Shaping a nanobody against an LprI-like domain

The target is a Vitreoscilla protein containing a lysozyme inhibitor LprI-like N-terminal domain. The site lies mostly on helices, with a short stretch of loop at the end of the chain, and mixes charged, aromatic and aliphatic side chains.

Target sequence: MKFTSVWFIGALMTISAVAYTQPTYDPECYAKAQYAQDAQRCNQIRHQHFDRILNQSYQALLKKQSKTGQKSLRQIQRAWLQERDDVCHELVAKAVVSAGQIGDACFADWTEERALTMRVWLQKNKRF

The starting binder is a 125-residue nanobody: QVQLVESGGGSVQAGGSLRLSCAASGSISDIRIMGWFRQAPGKEREGVAALRRKYGVAYYANSVKGRFTVSLDNAKNTVYLQMNSLKPEDTALYYCAAVREAVGRPLDPNDYDYWGQGTQVTVSA

Structure prediction before any mutation:
């Protein structure tokens, strides 16, 4: 049976009273990378950046939904989170080398794509 | 400006196989998901299978799991539906569809923007 843990978007704590910022994602991060650990760092920062955008867009989209639409959107987003986790963990499990880099890239790629999709749903006032 | 052309439909006896093709052309570089849908007489259009191009992730309706396989030839921009162990209940007009945005419901026809004309599949008992 699927895991019972619920991942809320933004499960990583951003404490609102904390003035310290997480690293800002630079789109040129990969072009500046010289070593494998630099590219892995780029993936981690990119994942965190788009996780924030995804959570902001998701909350904004929920506010535009009816009560029934909110239920549908929450179910859809929970299913997507599980799908991302399943796909990315399977890639890691199959990796012979560089499992951490493969996993970080997978999570960053999936999260970026979803965040951009949710921005489009916001722009189109999509109802769920 | 996306065109989808299905082919490979036809008539077979139950237990037989067919392979459908969907060739995509036009402004297709940012198509993220391609899917197969079907509509039998008197029924609503339903999702059959879909393929997310990034990472090659496939989705299947429960009624076709283990019998149907979706795949993609990136060089030809063609998605295929291999249909094995066909049943009379698989008789329908089969449509190819595509969407630029990632969707949360890959098998929901309402999430797709571009559609082909359809190809008929008929499975006799």

Numbering runs sequentially along each chain, not by an antibody scheme. All structures and binding changes here are computed, not measured. Each variant is compared with the parent, the best design up to that point, and mutations are always in the binder.

Problem: Is Y59->R, in CDR2, predicted to be neutral for binding?

Solution: Yes, about neutral, so the parent stays. Neither design settles reliably on the target, which leaves no contacts to compare.

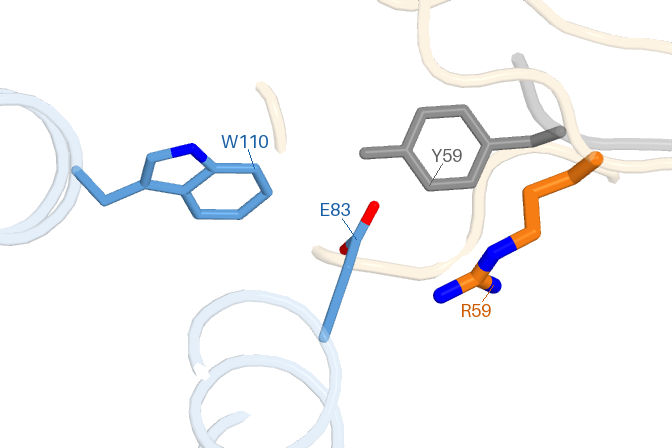
Y59->R near target E83 and W110, with the old side chain in grey, the new one in orange and target residues in blue. Dashes in these pictures mark polar contacts in a single prediction; some don't hold up in repeat predictions, and the text doesn't count them.

Problem: Is G104->T, in CDR3, a predicted gain, a loss or neutral?

Solution: A loss. Threonine puts a branched side chain where there was none, but with both placements uncertain, the cause is open.

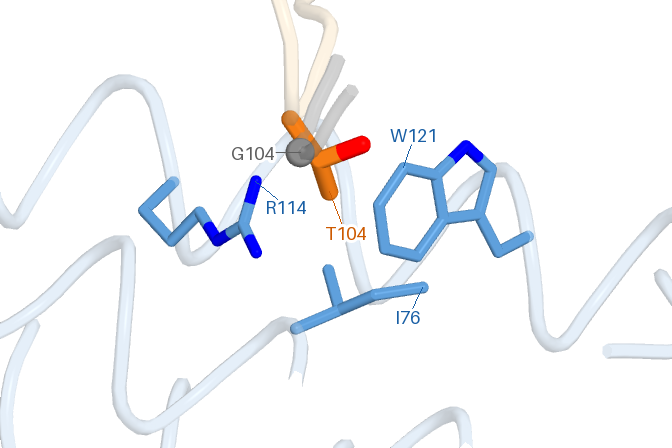
G104->T near target I76, R114 and W121.

Problem: Is the Y59->L variant expected to retain less affinity than the parent?

Solution: Yes, less. Again there is no dependable pose. Tyrosine and arginine both offer a polar tip and leucine does not, which may be the difference.

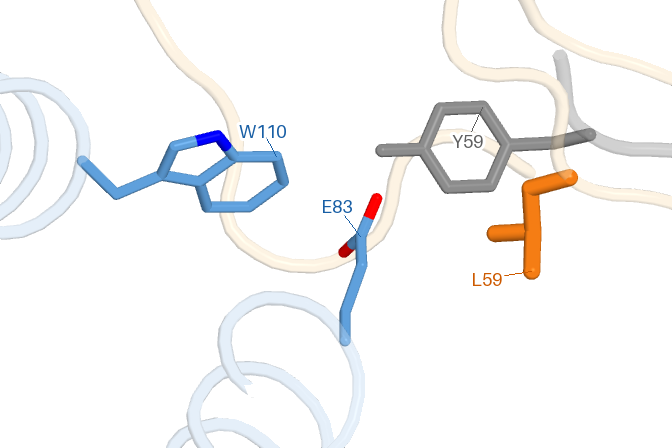
Y59->L near target E83 and W110.

Problem: Does R32->I, in CDR1, favour or disfavour the modelled complex?

Solution: It favours it, and this variant becomes the parent. The nanobody now takes a definite position, with I32 against target E113. Arginine might seem the natural partner for glutamate, but a compact side chain may fit better along its carbon stem. Without a trustworthy earlier pose, that remains a guess.

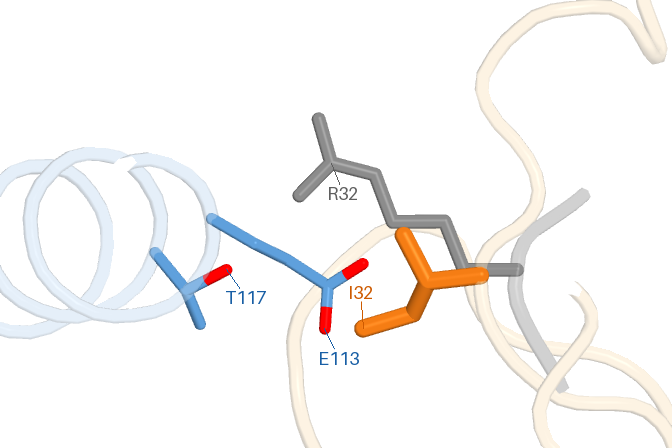
R32->I near target E113 and T117.

Problem: Is predicted binding enhanced by V103->L, in CDR3?

Solution: No, it is diminished. V103 hydrogen-bonds through its backbone to target R114, and with leucine the whole pose becomes uncertain. The longer side chain may seat the loop less well.

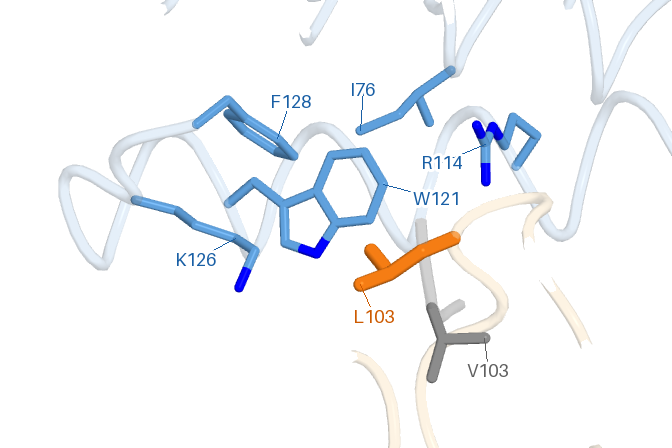
V103->L near target I76, R114 and W121.

Problem: Is E101->V, in CDR3, a neutral change in the model?

Solution: No, it is beneficial, and it carries forward. Glutamate lies against target T117 and V120, while valine here keeps only V120. With no added contact, the likely benefit is removing a charge that is costly to shield from water beside these uncharged residues.

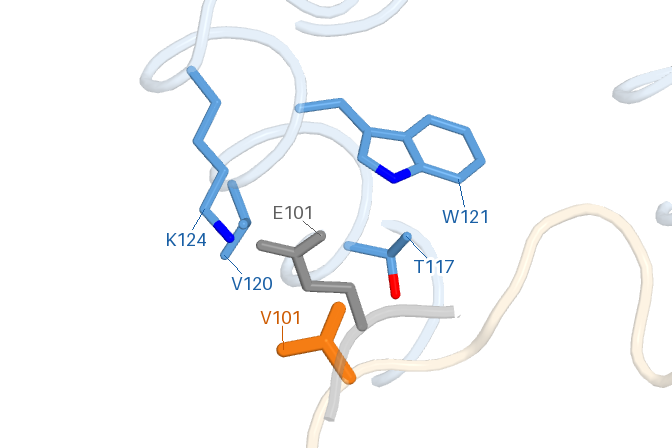
E101->V near target T117, V120 and W121.

Problem: How would you label G104->A for predicted binding: gain, loss or neutral?

Solution: Gain, and it joins the parent. Glycine only grazes target I76, R114 and W121, whereas alanine rests against I76 and W121. A methyl group seems to suit this hydrophobic patch, where the larger threonine fared poorly.

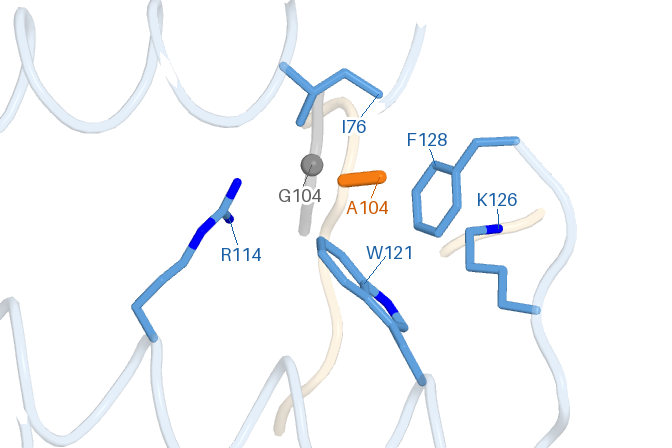
G104->A near target I76, R114 and W121.

Problem: Does V57->W, in CDR2, leave less predicted affinity than the parent has?

Solution: Yes, far less. Valine touches both V87 and W110 of the target, but tryptophan keeps only V87. Its large ring probably cannot fit the space that valine fills.

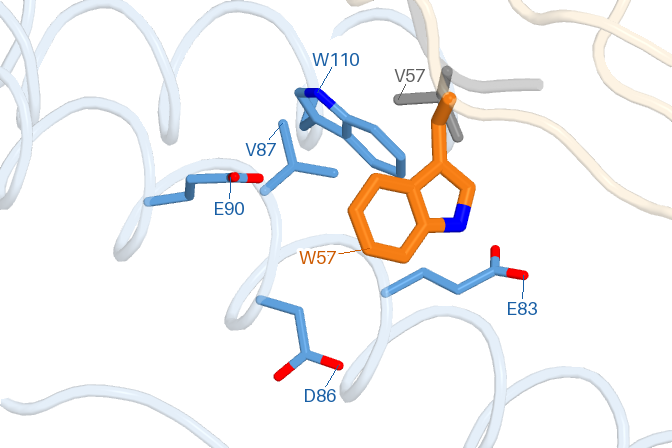
V57->W near target V87 and W110.

Problem: Is complex formation predicted to be favoured or disfavoured by K54->R, in CDR2?

Solution: Neither, so lysine stays. Both side chains lie against target D109 and form a salt bridge with it. Either positive group appears to serve.

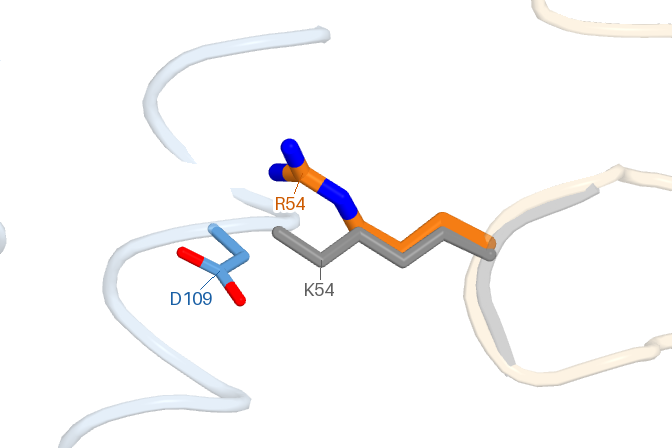
K54->R near target D109.

Problem: Does A102->G, in CDR3, enhance computed binding?

Solution: Yes, and this is the new parent. Position 102 keeps its backbone hydrogen bond to target T117, but gives up one to W121 and its contact with V120. Meanwhile, binder A104 reaches target F128. Glycine's flexibility may let the loop settle better overall, despite the local losses.

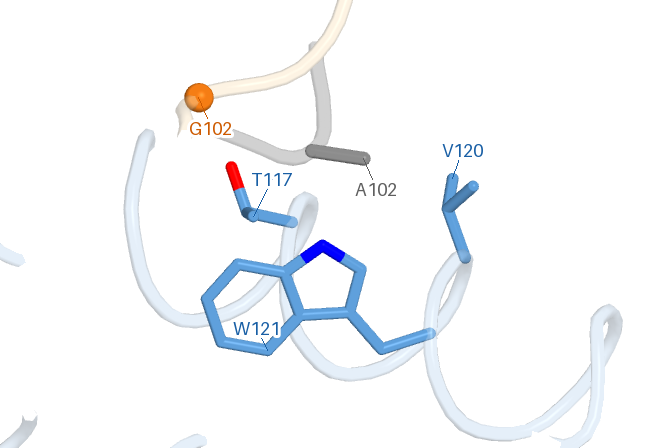
A102->G near target T117, V120 and W121.

Problem: With this parent, is V103->L predicted to be neutral?

Solution: No, it is detrimental again. The backbone bond to target R114 survives, but binder A104 loses target F128, and binder D113 loses its salt bridge to target K124. Leucine seems to shift the loop at its neighbours' expense.

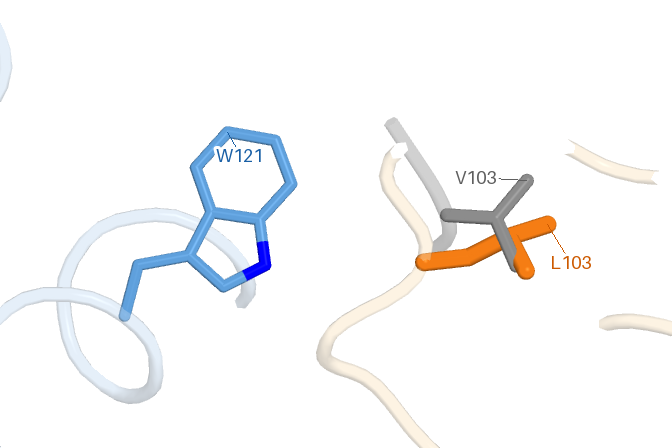
V103->L near target W121.

Problem: Does the model make G102->R a gain, a loss or neutral?

Solution: A large loss. Glycine's backbone bonds to target T117, while the arginine variant has no reliable placement at all. Since even alanine does worse than glycine, there is probably little room for a long, charged side chain.

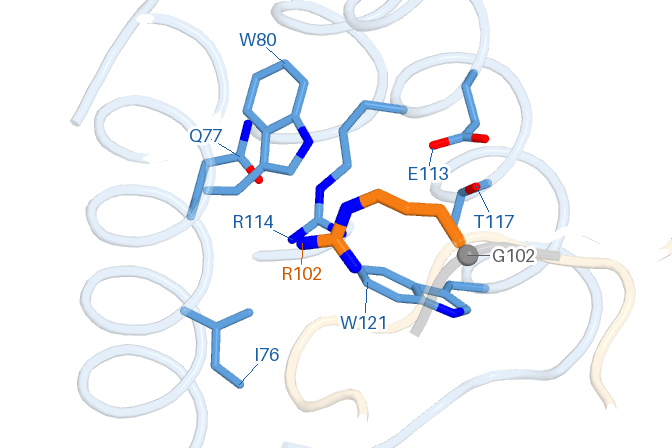
G102->R laid onto the parent's pose, near target E113, R114, T117 and W121.

Problem: Does K54->R, made in the present parent, lower the expected affinity?

Solution: No, it is about the same, and lysine remains. Arginine preserves the salt bridge to target D109 and adds some packing against it, to no clear benefit. The charge pairing seems to be what counts.

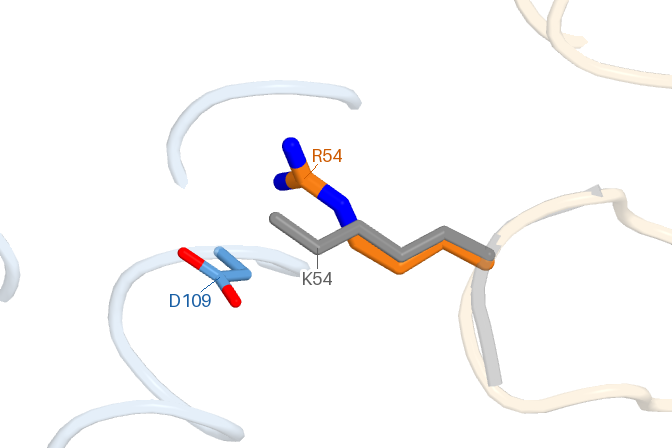
K54->R near target D109.

Problem: Does I28->V, in CDR1, favour or disfavour the predicted complex?

Solution: Neither, and the parent is unchanged. Neither residue makes lasting contact with the target, so trimming a carbon plausibly goes unnoticed.

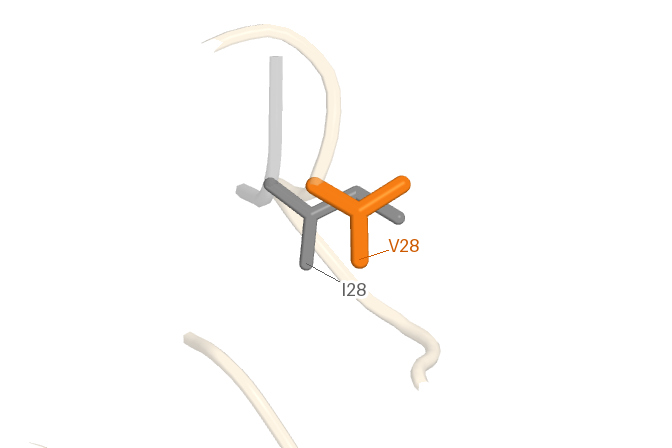
I28->V, with no target residue close enough to draw.

Problem: Is modelled binding enhanced by V101->N?

Solution: No, it is essentially unaltered, so valine stays. In this parent valine touches target T117 and V120, and asparagine does likewise. As a polar residue does equally well, the earlier gain probably came from shedding glutamate's charge or length rather than from adding hydrophobicity.

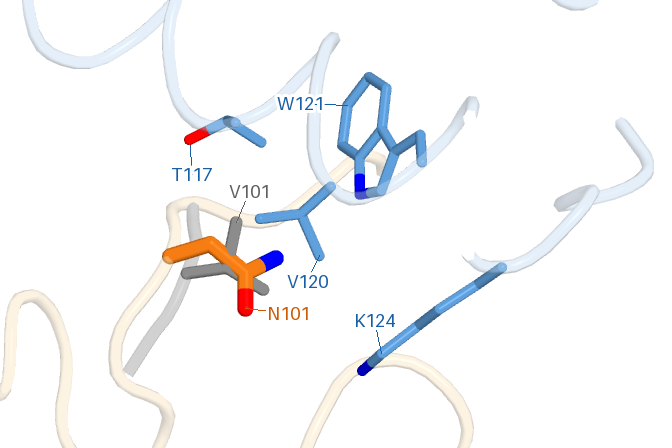
V101->N near target T117 and V120.

Problem: Is A104->T neutral as far as predicted binding goes?

Solution: No, it is detrimental. Threonine still meets target I76, W121 and F128, but things change elsewhere. Binder K54 gains packing against target D109, while binder V57 loses target W110 and binder D113 loses its salt bridge to target K124. The extra bulk may nudge the whole nanobody, consistent with threonine also trailing glycine here.

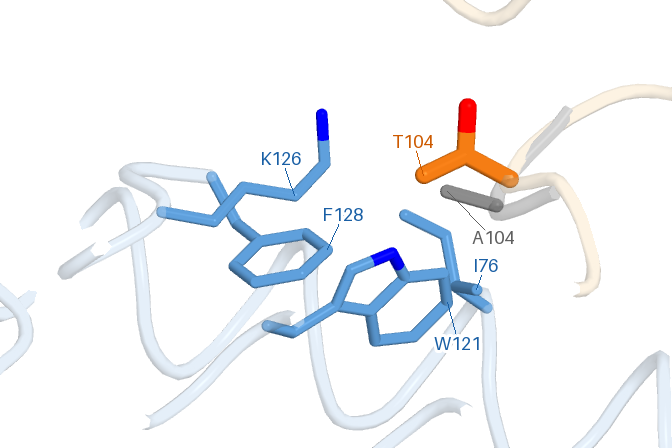
A104->T near target I76, W121 and F128.

Problem: Would you call Y55->L, in CDR2, a predicted gain, a loss or neutral?

Solution: A loss. Tyrosine spans target L91, C106, D109 and W110 and hydrogen-bonds to D109. Leucine touches D109, W110 and E113, but loses L91, C106 and the hydrogen bond. Binder R52 also leaves target W110 and comes close to the like-charged target R114. The salt bridges from binder K54 to target D109 and binder D113 to target K124 both break. Hydrophobicity alone apparently cannot replace the ring and hydroxyl.

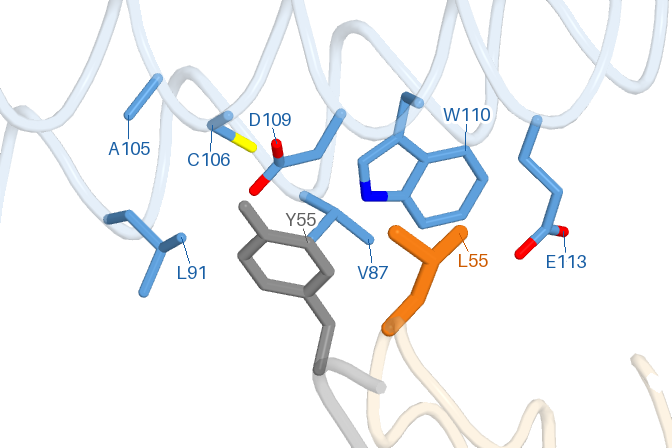
Y55->L near target L91, C106, D109, W110 and E113.

Problem: Is the Y55->K variant predicted to retain less affinity than the parent?

Solution: Yes, less. Lysine keeps target W110 and forms a salt bridge with target E113, but gives up tyrosine's other contacts. Binder K54 also loses its bridge to target D109, and binder V57 loses target W110. The new charge pair seems a poor trade for a ring that may steady much of CDR2.

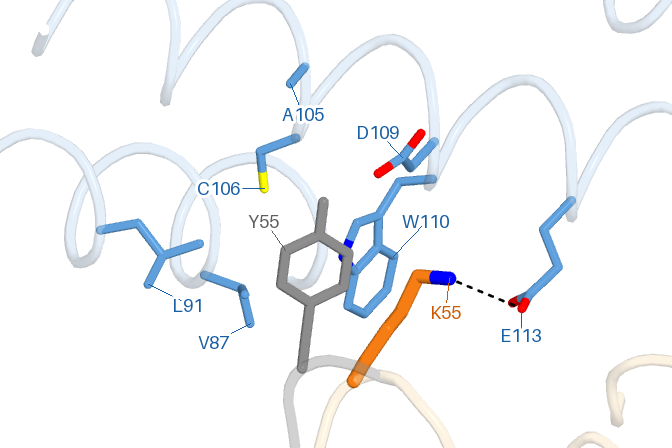
Y55->K near target L91, C106, D109, W110 and E113.

The best design overall carries R32->I, E101->V, A102->G and G104->A. It is predicted to bind far better than the start, with a confidently modelled interface.

Final sequence: QVQLVESGGGSVQAGGSLRLSCAASGSISDIIIMGWFRQAPGKEREGVAALRRKYGVAYYANSVKGRFTVSLDNAKNTVYLQMNSLKPEDTALYYCAAVRVGVARPLDPNDYDYWGQGTQVTVSA

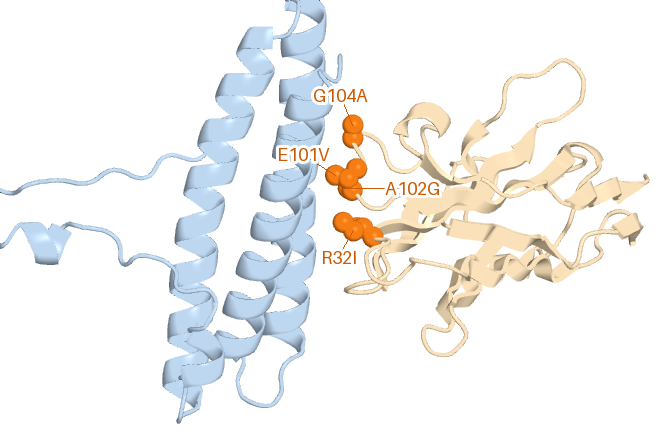
The final complex, with the target in pale blue, the binder in pale orange and side chains that differ from the start as orange spheres.

So what does this target want? In CDR3, the predictions favour small side chains that let the backbone approach: glycine at 102 and valine at 103, hydrogen-bonding to target T117 and R114, and alanine at 104 against target I76, W121 and F128. Position 101, beside target T117 and V120, does well with a compact, uncharged residue, either valine or asparagine.

In CDR2, they favour tyrosine at 55 across target L91, C106, D109 and W110, valine at 57 against target V87 and W110, and lysine or arginine at 54 for target D109. Binder Y59 hydrogen-bonds to target E83, which fits the early hint that a polar tip helps there. In CDR1, isoleucine is preferred to arginine at 32, beside target E113.

The model also pairs binder R52, D111 and D113 with target E113, K126 and K124, respectively, and rests binder R105 against target I76, though no variant tests those positions. The predictions argue against extra bulk at binder 57 and 102 through 104, glutamate at 101, and leucine at 59, and against trading Y55 for leucine or lysine.